# Fitting a nanobody to the bacterial UPF0311 protein HOW73_15465

This site on HOW73_15465, a bacterial UPF0311 protein, poses a mixed chemical problem. Its strands and loops place hydrophobic side chains beside charged ones and exposed backbone. A binder must cover the greasy surface without leaving polar groups buried and unpaired.

Target sequence: MQTRPLMTLQLRTAPTQETGEGPHGKQVTFPITGGTFEGQRLRGEVLPGGNDWTVKRADGVLELDLRITLKTDDGALIHMTFEGIRDDDAENGPYFRTLPRFETADPKYAFLNRLLAVGSGEIRAGSPVHEIEELL

Starting nanobody: EVQLVESGGGLVQPGGSLRLSCAASDYTYSINVWGWYRQAPGKGREFVAAIDVFDSTFYADSVKGRFTISRDNSKNTVYLQMNSLRAEDTAVYYCAAMLGLGSEFDYWGQGTQVTVSS

Predicted starting complex, target first:
């Protein structure tokens, strides 16, 4: 299966909201206050108001659930979500992968409505960077 | 406003150990990422280690296997256990706190001197 780069996503968050240990693990919400995305076909800023709802399961795997709005430099709005898994204890080294989805009414970016993507996360000084690739 | 105070620095022989501590004065905010940085004379500030809200740890290659970061939420404190110290570990060590992800560290301590010399 072949891929090509779509964008690099970096998120800024407010302080975490920790609800603690529940039946499904440790819940931590990351309120999104901003961020950037950059790629050859789109670039811009992340709007405030979204969240990443995370759960660290009893087996140590972190589940991610992000919902945000992107605003391109030329003013288009794009709804973006991903679900994902982060496993710092994976056998072949840390595993951090996401399944992003996009939706927009703007004709210039409507190609996003017709593709599937995968993301790879990397932690730099405690903060994640998401490299998102289009499945071809 | 969070104030960070480091302690535990000192003079140690090569192969020795030190444990650094950093306490935050204000527990109003949940600290998302604790970090340790260091700065040797005439050099830029260098990343050493970090620990996040999930207790995931991150290390510079130069210290992996020798340094261990940990935290104690009940004391609002982060630690850096430094073992097998070498002359090149000599630096002022700074702790740092990041309240939200994706920005620079918001708060920095005053630094504590670590000197590794025979």
């Amino acid at each position: 299966m072949q891929t090509r780069p779509l964008m690099t996503l970096q998120l800024r968050t407010a302080p975490t909201q920790e609800t603690g240990e529940g039946p499904h693990g440790k819940q931590v919400t990351f309120p999104i206050t901003g961020g950037t995305f950059e790629g050859q076909r789109l670039r811009g800023e992340v709007l405030p108001g979204g969240n990443d709802w995370t759960v660290k399961r009893a087996d140590g795997v972190l589940e991610l659930d992000l919902r945000i709005t992107l605003k391109t430099d030329d003013g288009a709005l794009i709804h973006m979500t991903f679900e994902g898994i982060r496993d710092d204890d994976a056998e072949n080294g840390p595993y951090f992968r996401t399944l992003p989805r996009f939706e927009t009414a703007d004709p210039k970016y409507a190609f996003l409505n017709r593709l599937l993507a995968v993301g790879s996360g990397e932690i730099r000084a405690g903060s994640p960077v998401h490299e998102i690739e289009e499945l071809l | 406003e969070v104030q960070l105070v480091e302690s535990g620095g000192g003079l140690v022989q090569p192969g020795g150990s030190l444990r650094l501590s950093c306490a935050a004065s204000d527990y109003t905010y949940s600290i998302n990422v604790w970090g340790w940085y260091r700065q040797a004379p005439g050099k830029g500030r260098e990343f050493v280690a970090a620990i996040d809200v999930f207790d995931s740890t991150f290390y510079a290659d130069s210290v992996k296997g020798r340094f261990t970061i940990s935290r104690d939420n009940s004391k609002n404190t982060v630690y850096l256990q430094m073992n097998s110290l070498r002359a090149e570990d000599t630096a002022v060590y700074y702790c740092a706190a990041m309240l939200g992800l994706g920005s620079e560290f918001d708060y920095w301590g005053q630094g504590t001197q670590v000197t590794v010399s025979s």

All structures and binding effects described here come from computation, with none measured at the bench. Numbering is sequential along each chain rather than by an antibody scheme. Mutations always belong to the binder. Each mutant is built from and compared with the incumbent, the best design so far.

## CDR3 and CDR2 across the target's strands

What follows from p.Met98Lys, where the CDR3 methionine grazes target Ala125 and Ser127?

Prediction: The mutant ranks lower, with no reliable binding pose. Lysine's charge may be hard to accommodate in the starting loop.

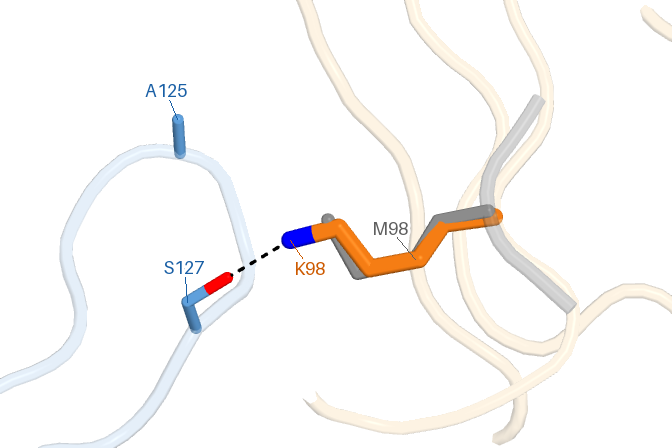
p.Met98Lys beside target Ala125 and Ser127, with the old side chain gray, the new one orange and target residues blue. Dashes in these pictures mark polar contacts in a single prediction; only those that persist from model to model count as bonds in the text.

How does p.Ser30Thr + p.Asp52Asn + p.Val53Thr + p.Ser56Thr compare? Binder Ser30 brushes target Pro15, Thr16 and Glu18. In CDR2, Asp52 salt-bridges target Arg86, Val53 contacts Glu18, Lys26 and Phe30, and Ser56 hydrogen-bonds to Arg86 and Asp88.

Prediction: The set is computed to be unfavorable, and its placement is uncertain. Neutralizing the partner of target Arg86 is one possible cause among several.

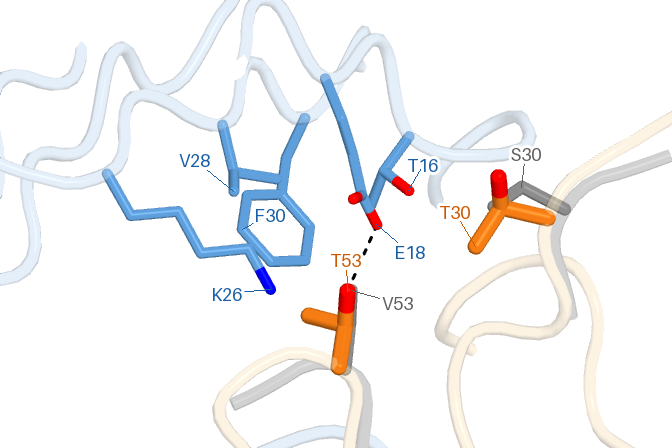
p.Val53Thr and p.Ser30Thr with target Thr16, Glu18, Lys26 and Phe30.

What does p.Met98Lys + p.Leu101Val + p.Gly102Ser + p.Ser103Pro do? Besides Met98's light contact, binder Leu101 bonds through its backbone to target Thr13 and packs against Thr13, Phe30 and Pro128. Gly102's backbone bonds to target Ser127, while Ser103 has no steady partner.

Prediction: This combination is predicted to stabilize the complex and becomes the incumbent. Val101 and Ser102 preserve those contacts, Pro103 meets target Arg12, and Lys98 hydrogen-bonds to target Ser127 and the Ala125 backbone. Binder Asn32 and Leu99 also engage the target's Pro15–Thr16 stretch. Since lysine alone ranks lower, its neighbors evidently matter, perhaps by stiffening the loop.

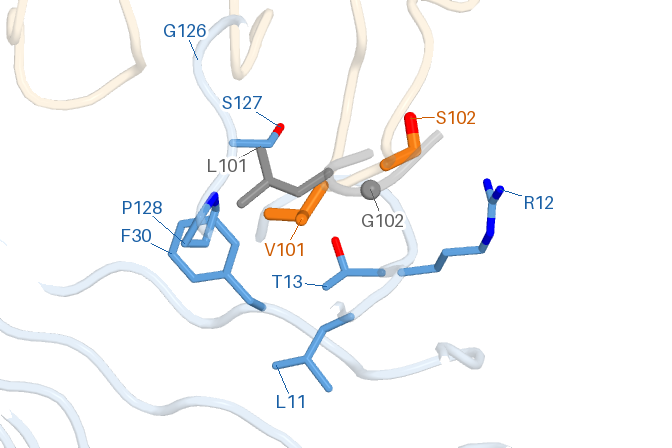
p.Leu101Val and p.Gly102Ser with target Thr13, Phe30, Ser127 and Pro128.

Where does p.Phe54Glu + p.Pro103Ile rank? Binder Phe54 nestles against target Val28, Phe30, Lys56 and Leu62, its backbone also bonding to Lys56. Pro103 rests on target Arg12.

Prediction: Far lower, without a dependable pose. A carboxylate probably suits this largely hydrophobic patch poorly, although losing the proline could contribute.

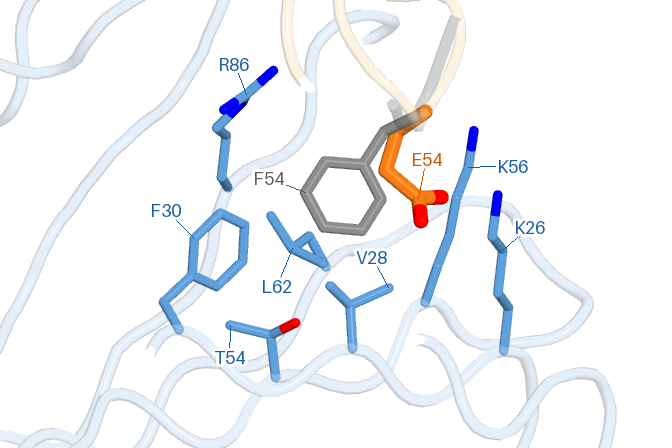
p.Phe54Glu overlaid on the incumbent's pose, near target Val28, Phe30, Lys56 and Leu62.

What about p.Val53Ala + p.Phe54Tyr + p.Gly100Leu + p.Phe105Leu? Binder Val53 contacts target Glu18 and Lys26, Phe54 covers the hydrophobic patch, Gly100 skims target Thr13 through Pro15, and Phe105 lies against Ala125.

Prediction: The mutations are predicted to destabilize the complex greatly, leaving its geometry unresolved. Position 54 stays aromatic, but its added hydroxyl cannot be judged apart from the accompanying size changes.

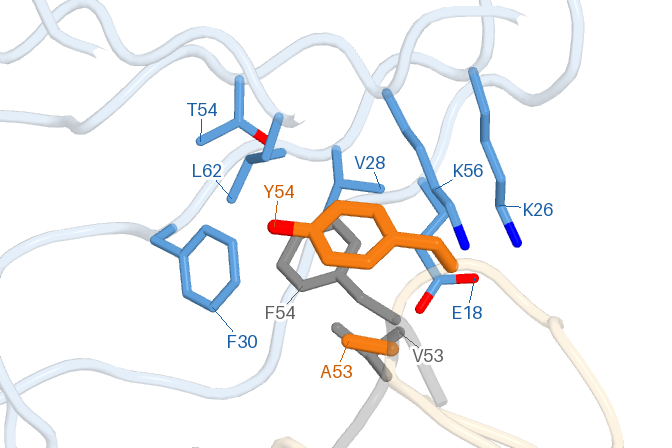
p.Phe54Tyr and p.Val53Ala with target Glu18, Val28, Phe30 and Leu62.

## Around the target's Pro15 and Ala125 loops

How does p.Leu99Asn + p.Phe105Tyr fare? Binder Leu99 packs against target Pro15 and pairs backbones with Thr16, while Phe105 contacts target Ala125.

Prediction: It ranks higher and takes over as incumbent. Tyr105 retains the packing and adds a hydrogen bond to the target's Ala125 backbone, plausibly contributing to the gain. Asn99 still touches Pro15. Elsewhere in the binder, Asn32 gains hydrogen bonds to target Thr16 and Val101 to Ser127, while Tyr29, Val33 and Val53 lose packing.

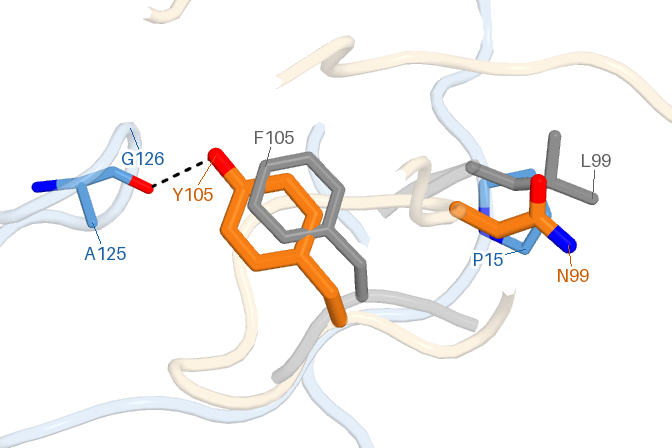
p.Leu99Asn and p.Phe105Tyr with target Pro15, Ala125 and Gly126.

What is the effect of p.Ala50Tyr, where the CDR2 alanine only just reaches target Ala125 and Gly126?

Prediction: It is computed to be unfavorable. Tyr50 packs against target Ile123, Ala125 and Gly126, and binder Asn99 pairs backbones with Thr16. However, binder Phe58 loses target Ile123, and Asn32 loses its bonds to Thr16. The large ring may displace useful contacts as it makes its own.

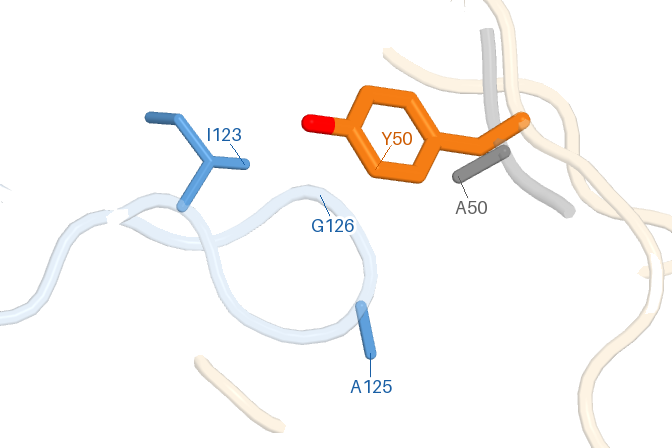
p.Ala50Tyr with target Ile123, Ala125 and Gly126.

How does CDR3 respond to p.Lys98Ala + p.Val101Ile + p.Ser102Tyr + p.Pro103Gly? Lys98 now only grazes target Ala125 through Ser127. Val101 contacts target Thr13, Phe30, Ser127 and Pro128, Ser102 touches Arg12 and bonds to the Thr13 backbone, and Pro103 meets Gln10.

Prediction: The mutant ranks much lower, with no convincing arrangement. Extra bulk beside the target strand and extra loop flexibility are both plausible costs.

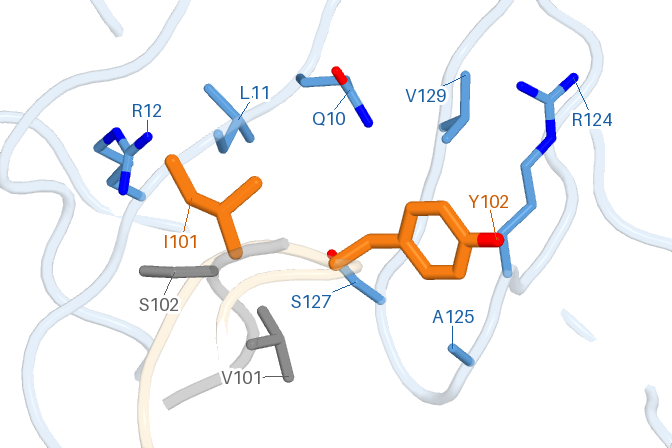
p.Val101Ile and p.Ser102Tyr superposed on the incumbent's pose, near target Gln10, Arg12 and Ser127.

What results from p.Val53Leu + p.Phe54Leu + p.Phe58Ile + p.Ser102Leu? Binder Val53's backbone bonds to target Lys26, Phe54 covers the hydrophobic patch, Phe58 contacts target Ile123, and Ser102 engages Arg12 and Thr13.

Prediction: The set is computed to be strongly unfavorable, and docking is uncertain. Every replacement is hydrophobic, suggesting that greasiness alone cannot substitute for flat rings and a hydrogen-bonding hydroxyl.

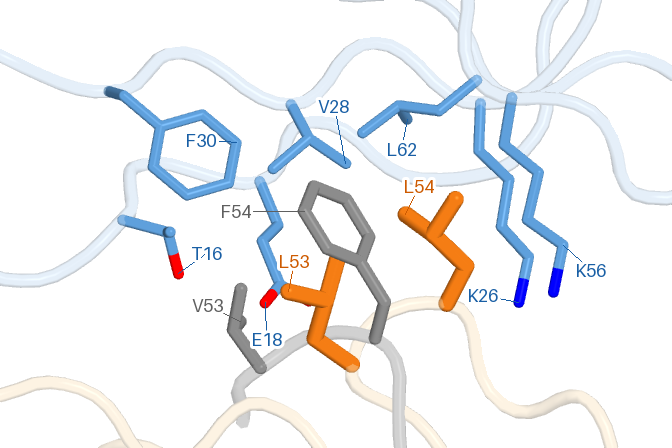
p.Phe54Leu and p.Val53Leu with target Lys26, Val28, Phe30 and Leu62.

What happens with p.Asn32Ala, given that this CDR1 asparagine packs against target Thr16 and hydrogen-bonds to its side chain and backbone?

Prediction: The mutation is predicted to stabilize the complex greatly, giving a new incumbent. Ala32 keeps only the packing. Binder Tyr29 regains target Pro15, Val53 regains Glu18, and Asn99 pairs backbones with Thr16. The smaller side chain probably lets the surrounding loops settle, outweighing the lost hydrogen bonds.

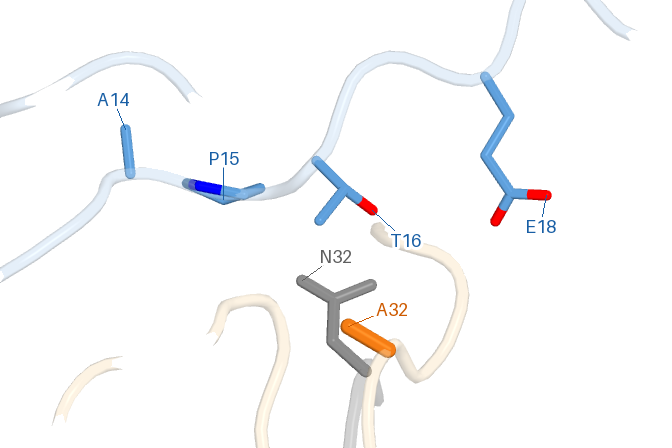
p.Asn32Ala with target Ala14, Pro15, Thr16 and Glu18.

How does p.Gly100Leu rank, when the glycine lightly touches target Thr13, Ala14 and Thr16?

Prediction: Much lower, with no trustworthy pose. This lone mutation suggests that the loop needs either glycine's tiny size or the backbone angles it permits.

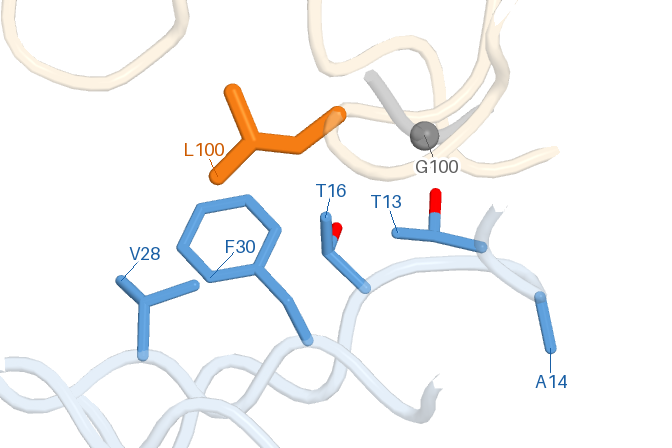
p.Gly100Leu placed on the incumbent's pose, near target Thr13, Ala14 and Thr16.

And p.Pro103Gly + p.Tyr105Phe? Binder Pro103 brushes target Gln10 through Arg12 and Ser127, while Tyr105 packs against Ala125 and bonds to its backbone.

Prediction: The pair is predicted to destabilize the complex severely, and no clear pose emerges. A backbone restraint and a hydroxyl disappear together, so either could be responsible.

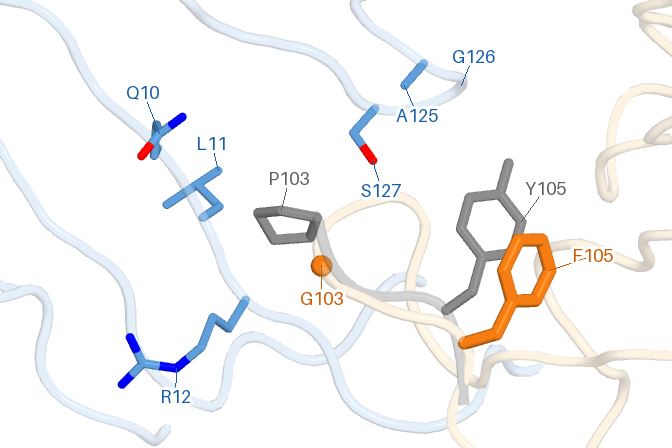
p.Pro103Gly and p.Tyr105Phe with target Gln10, Arg12, Ala125 and Ser127.

## The CDR1 edge and CDR2 contacts

What comes of p.Tyr29Lys + p.Asp52Glu + p.Val53Arg + p.Asn99Ala? Binder Tyr29 and Asn99 touch target Pro15, and Asn99 also bonds to Thr16. Asp52 pairs with target Arg86, and Val53 contacts Glu18, Lys26 and Val28.

Prediction: This mutant ranks far lower and cannot be placed reliably. Glutamate may misalign the salt bridge, or arginine may be repelled by target Lys26.

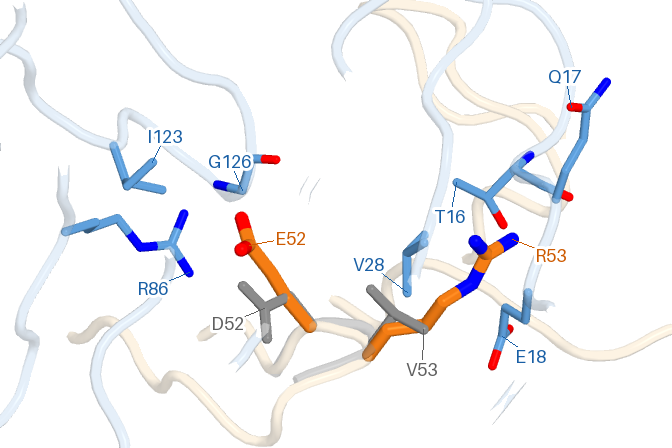
p.Val53Arg and p.Asp52Glu overlaid on the incumbent's pose, near target Glu18, Val28 and Arg86.

How does p.Tyr29Trp compare, where the tyrosine leans on target Pro15?

Prediction: It ranks about level, so the incumbent stays. Trp29 makes no lasting target contact, suggesting that this packing is dispensable.

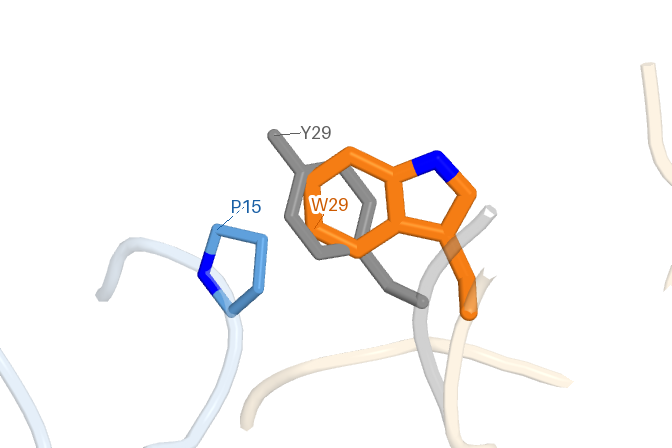
p.Tyr29Trp beside target Pro15.

What does p.Tyr29His + p.Pro103Gly do, given binder Tyr29's contact with target Pro15 and Pro103's light touch around target Arg12?

Prediction: It is computed to be highly unfavorable, with an uncertain pose. Because position 29 can give up its contact, suspicion falls on loosening CDR3 with glycine, although histidine's effect is not isolated.

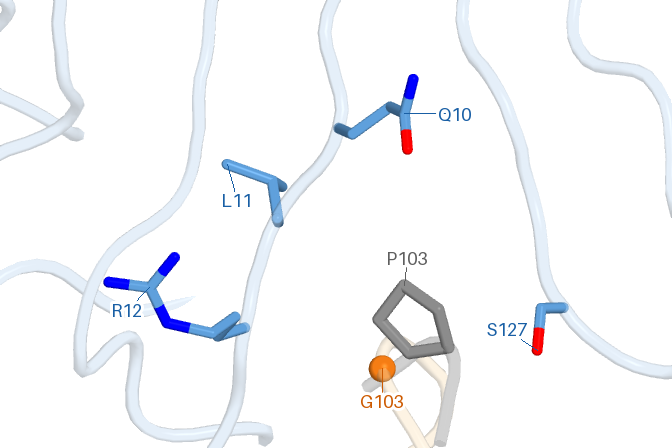
p.Pro103Gly with target Gln10, Leu11, Arg12 and Ser127.

Where does p.Asp52Ser + p.Phe54Leu + p.Asn99Asp + p.Tyr105Leu stand? The original residues engage, respectively, target Arg86, the hydrophobic patch, Pro15 with Thr16, and Ala125.

Prediction: It ranks much lower, lacking a credible pose. Removing the salt-bridging charge along with both rings probably costs too much, though the individual shares are unknown.

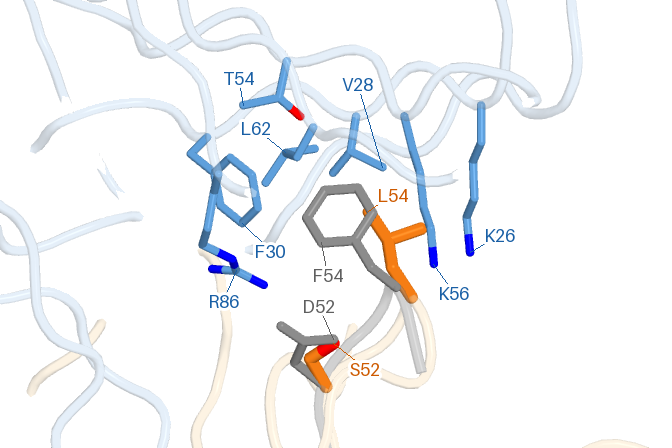
p.Phe54Leu and p.Asp52Ser superposed on the incumbent's pose, near target Val28, Phe30, Leu62 and Arg86.

What is expected of p.Phe54Met + p.Tyr105Arg, with binder Phe54 on the hydrophobic patch and Tyr105 against target Ala125?

Prediction: These mutations are predicted to destabilize the complex sharply, leaving the pose in doubt. Flexible chains may reproduce the packing of rigid rings poorly at either site.

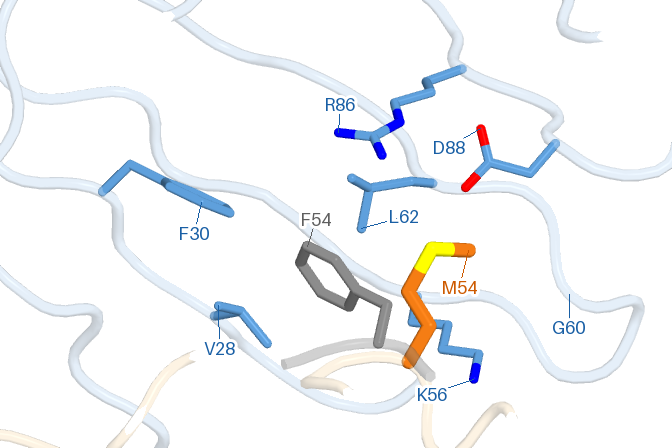
p.Phe54Met with target Val28, Phe30, Lys56 and Leu62.

## What the target asks of a binder

The best design carries p.Asn32Ala + p.Met98Lys + p.Leu99Asn + p.Leu101Val + p.Gly102Ser + p.Ser103Pro + p.Phe105Tyr. It ranks far higher than the start, with a confidently predicted interface.

Final nanobody: EVQLVESGGGLVQPGGSLRLSCAASDYTYSIAVWGWYRQAPGKGREFVAAIDVFDSTFYADSVKGRFTISRDNSKNTVYLQMNSLRAEDTAVYYCAAKNGVSPEYDYWGQGTQVTVSS

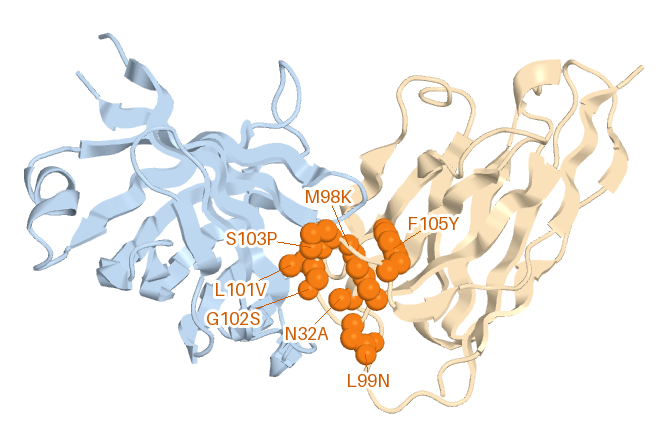
The final complex, with the target pale blue, the binder pale orange and side chains differing from the start as orange spheres.

In CDR2, the predictions favor keeping Phe54 on target Val28, Phe30, Lys56 and Leu62, with compact Val53 alongside and Phe58 against target Ile123. Binder Asp52 and Ser56 supply a negative charge and a hydroxyl for target Arg86. Every mutant replacing Phe54 ranks far lower, though each carries other mutations too.

In CDR3, they favor Asn99 and Val101 making backbone bonds to target Thr16 and Thr13, with Gly100 between them and valine's side chain against target Phe30 and Pro128. Small, polar Ser102 and rigid Pro103 follow, then Glu104 salt-bridging target Arg12 and Tyr105 offering both ring and hydroxyl to target Ala125. Lys98 is supported only alongside the reshaped loop.

The clearest single lessons concern size: the predictions favor alanine at binder position 32 and disfavor bulk at 50 and 100. Combined mutations also caution against loosening the backbone at 103 or removing the charge at 52. Beside this target's loops, leaving room can be worth more than adding a contact.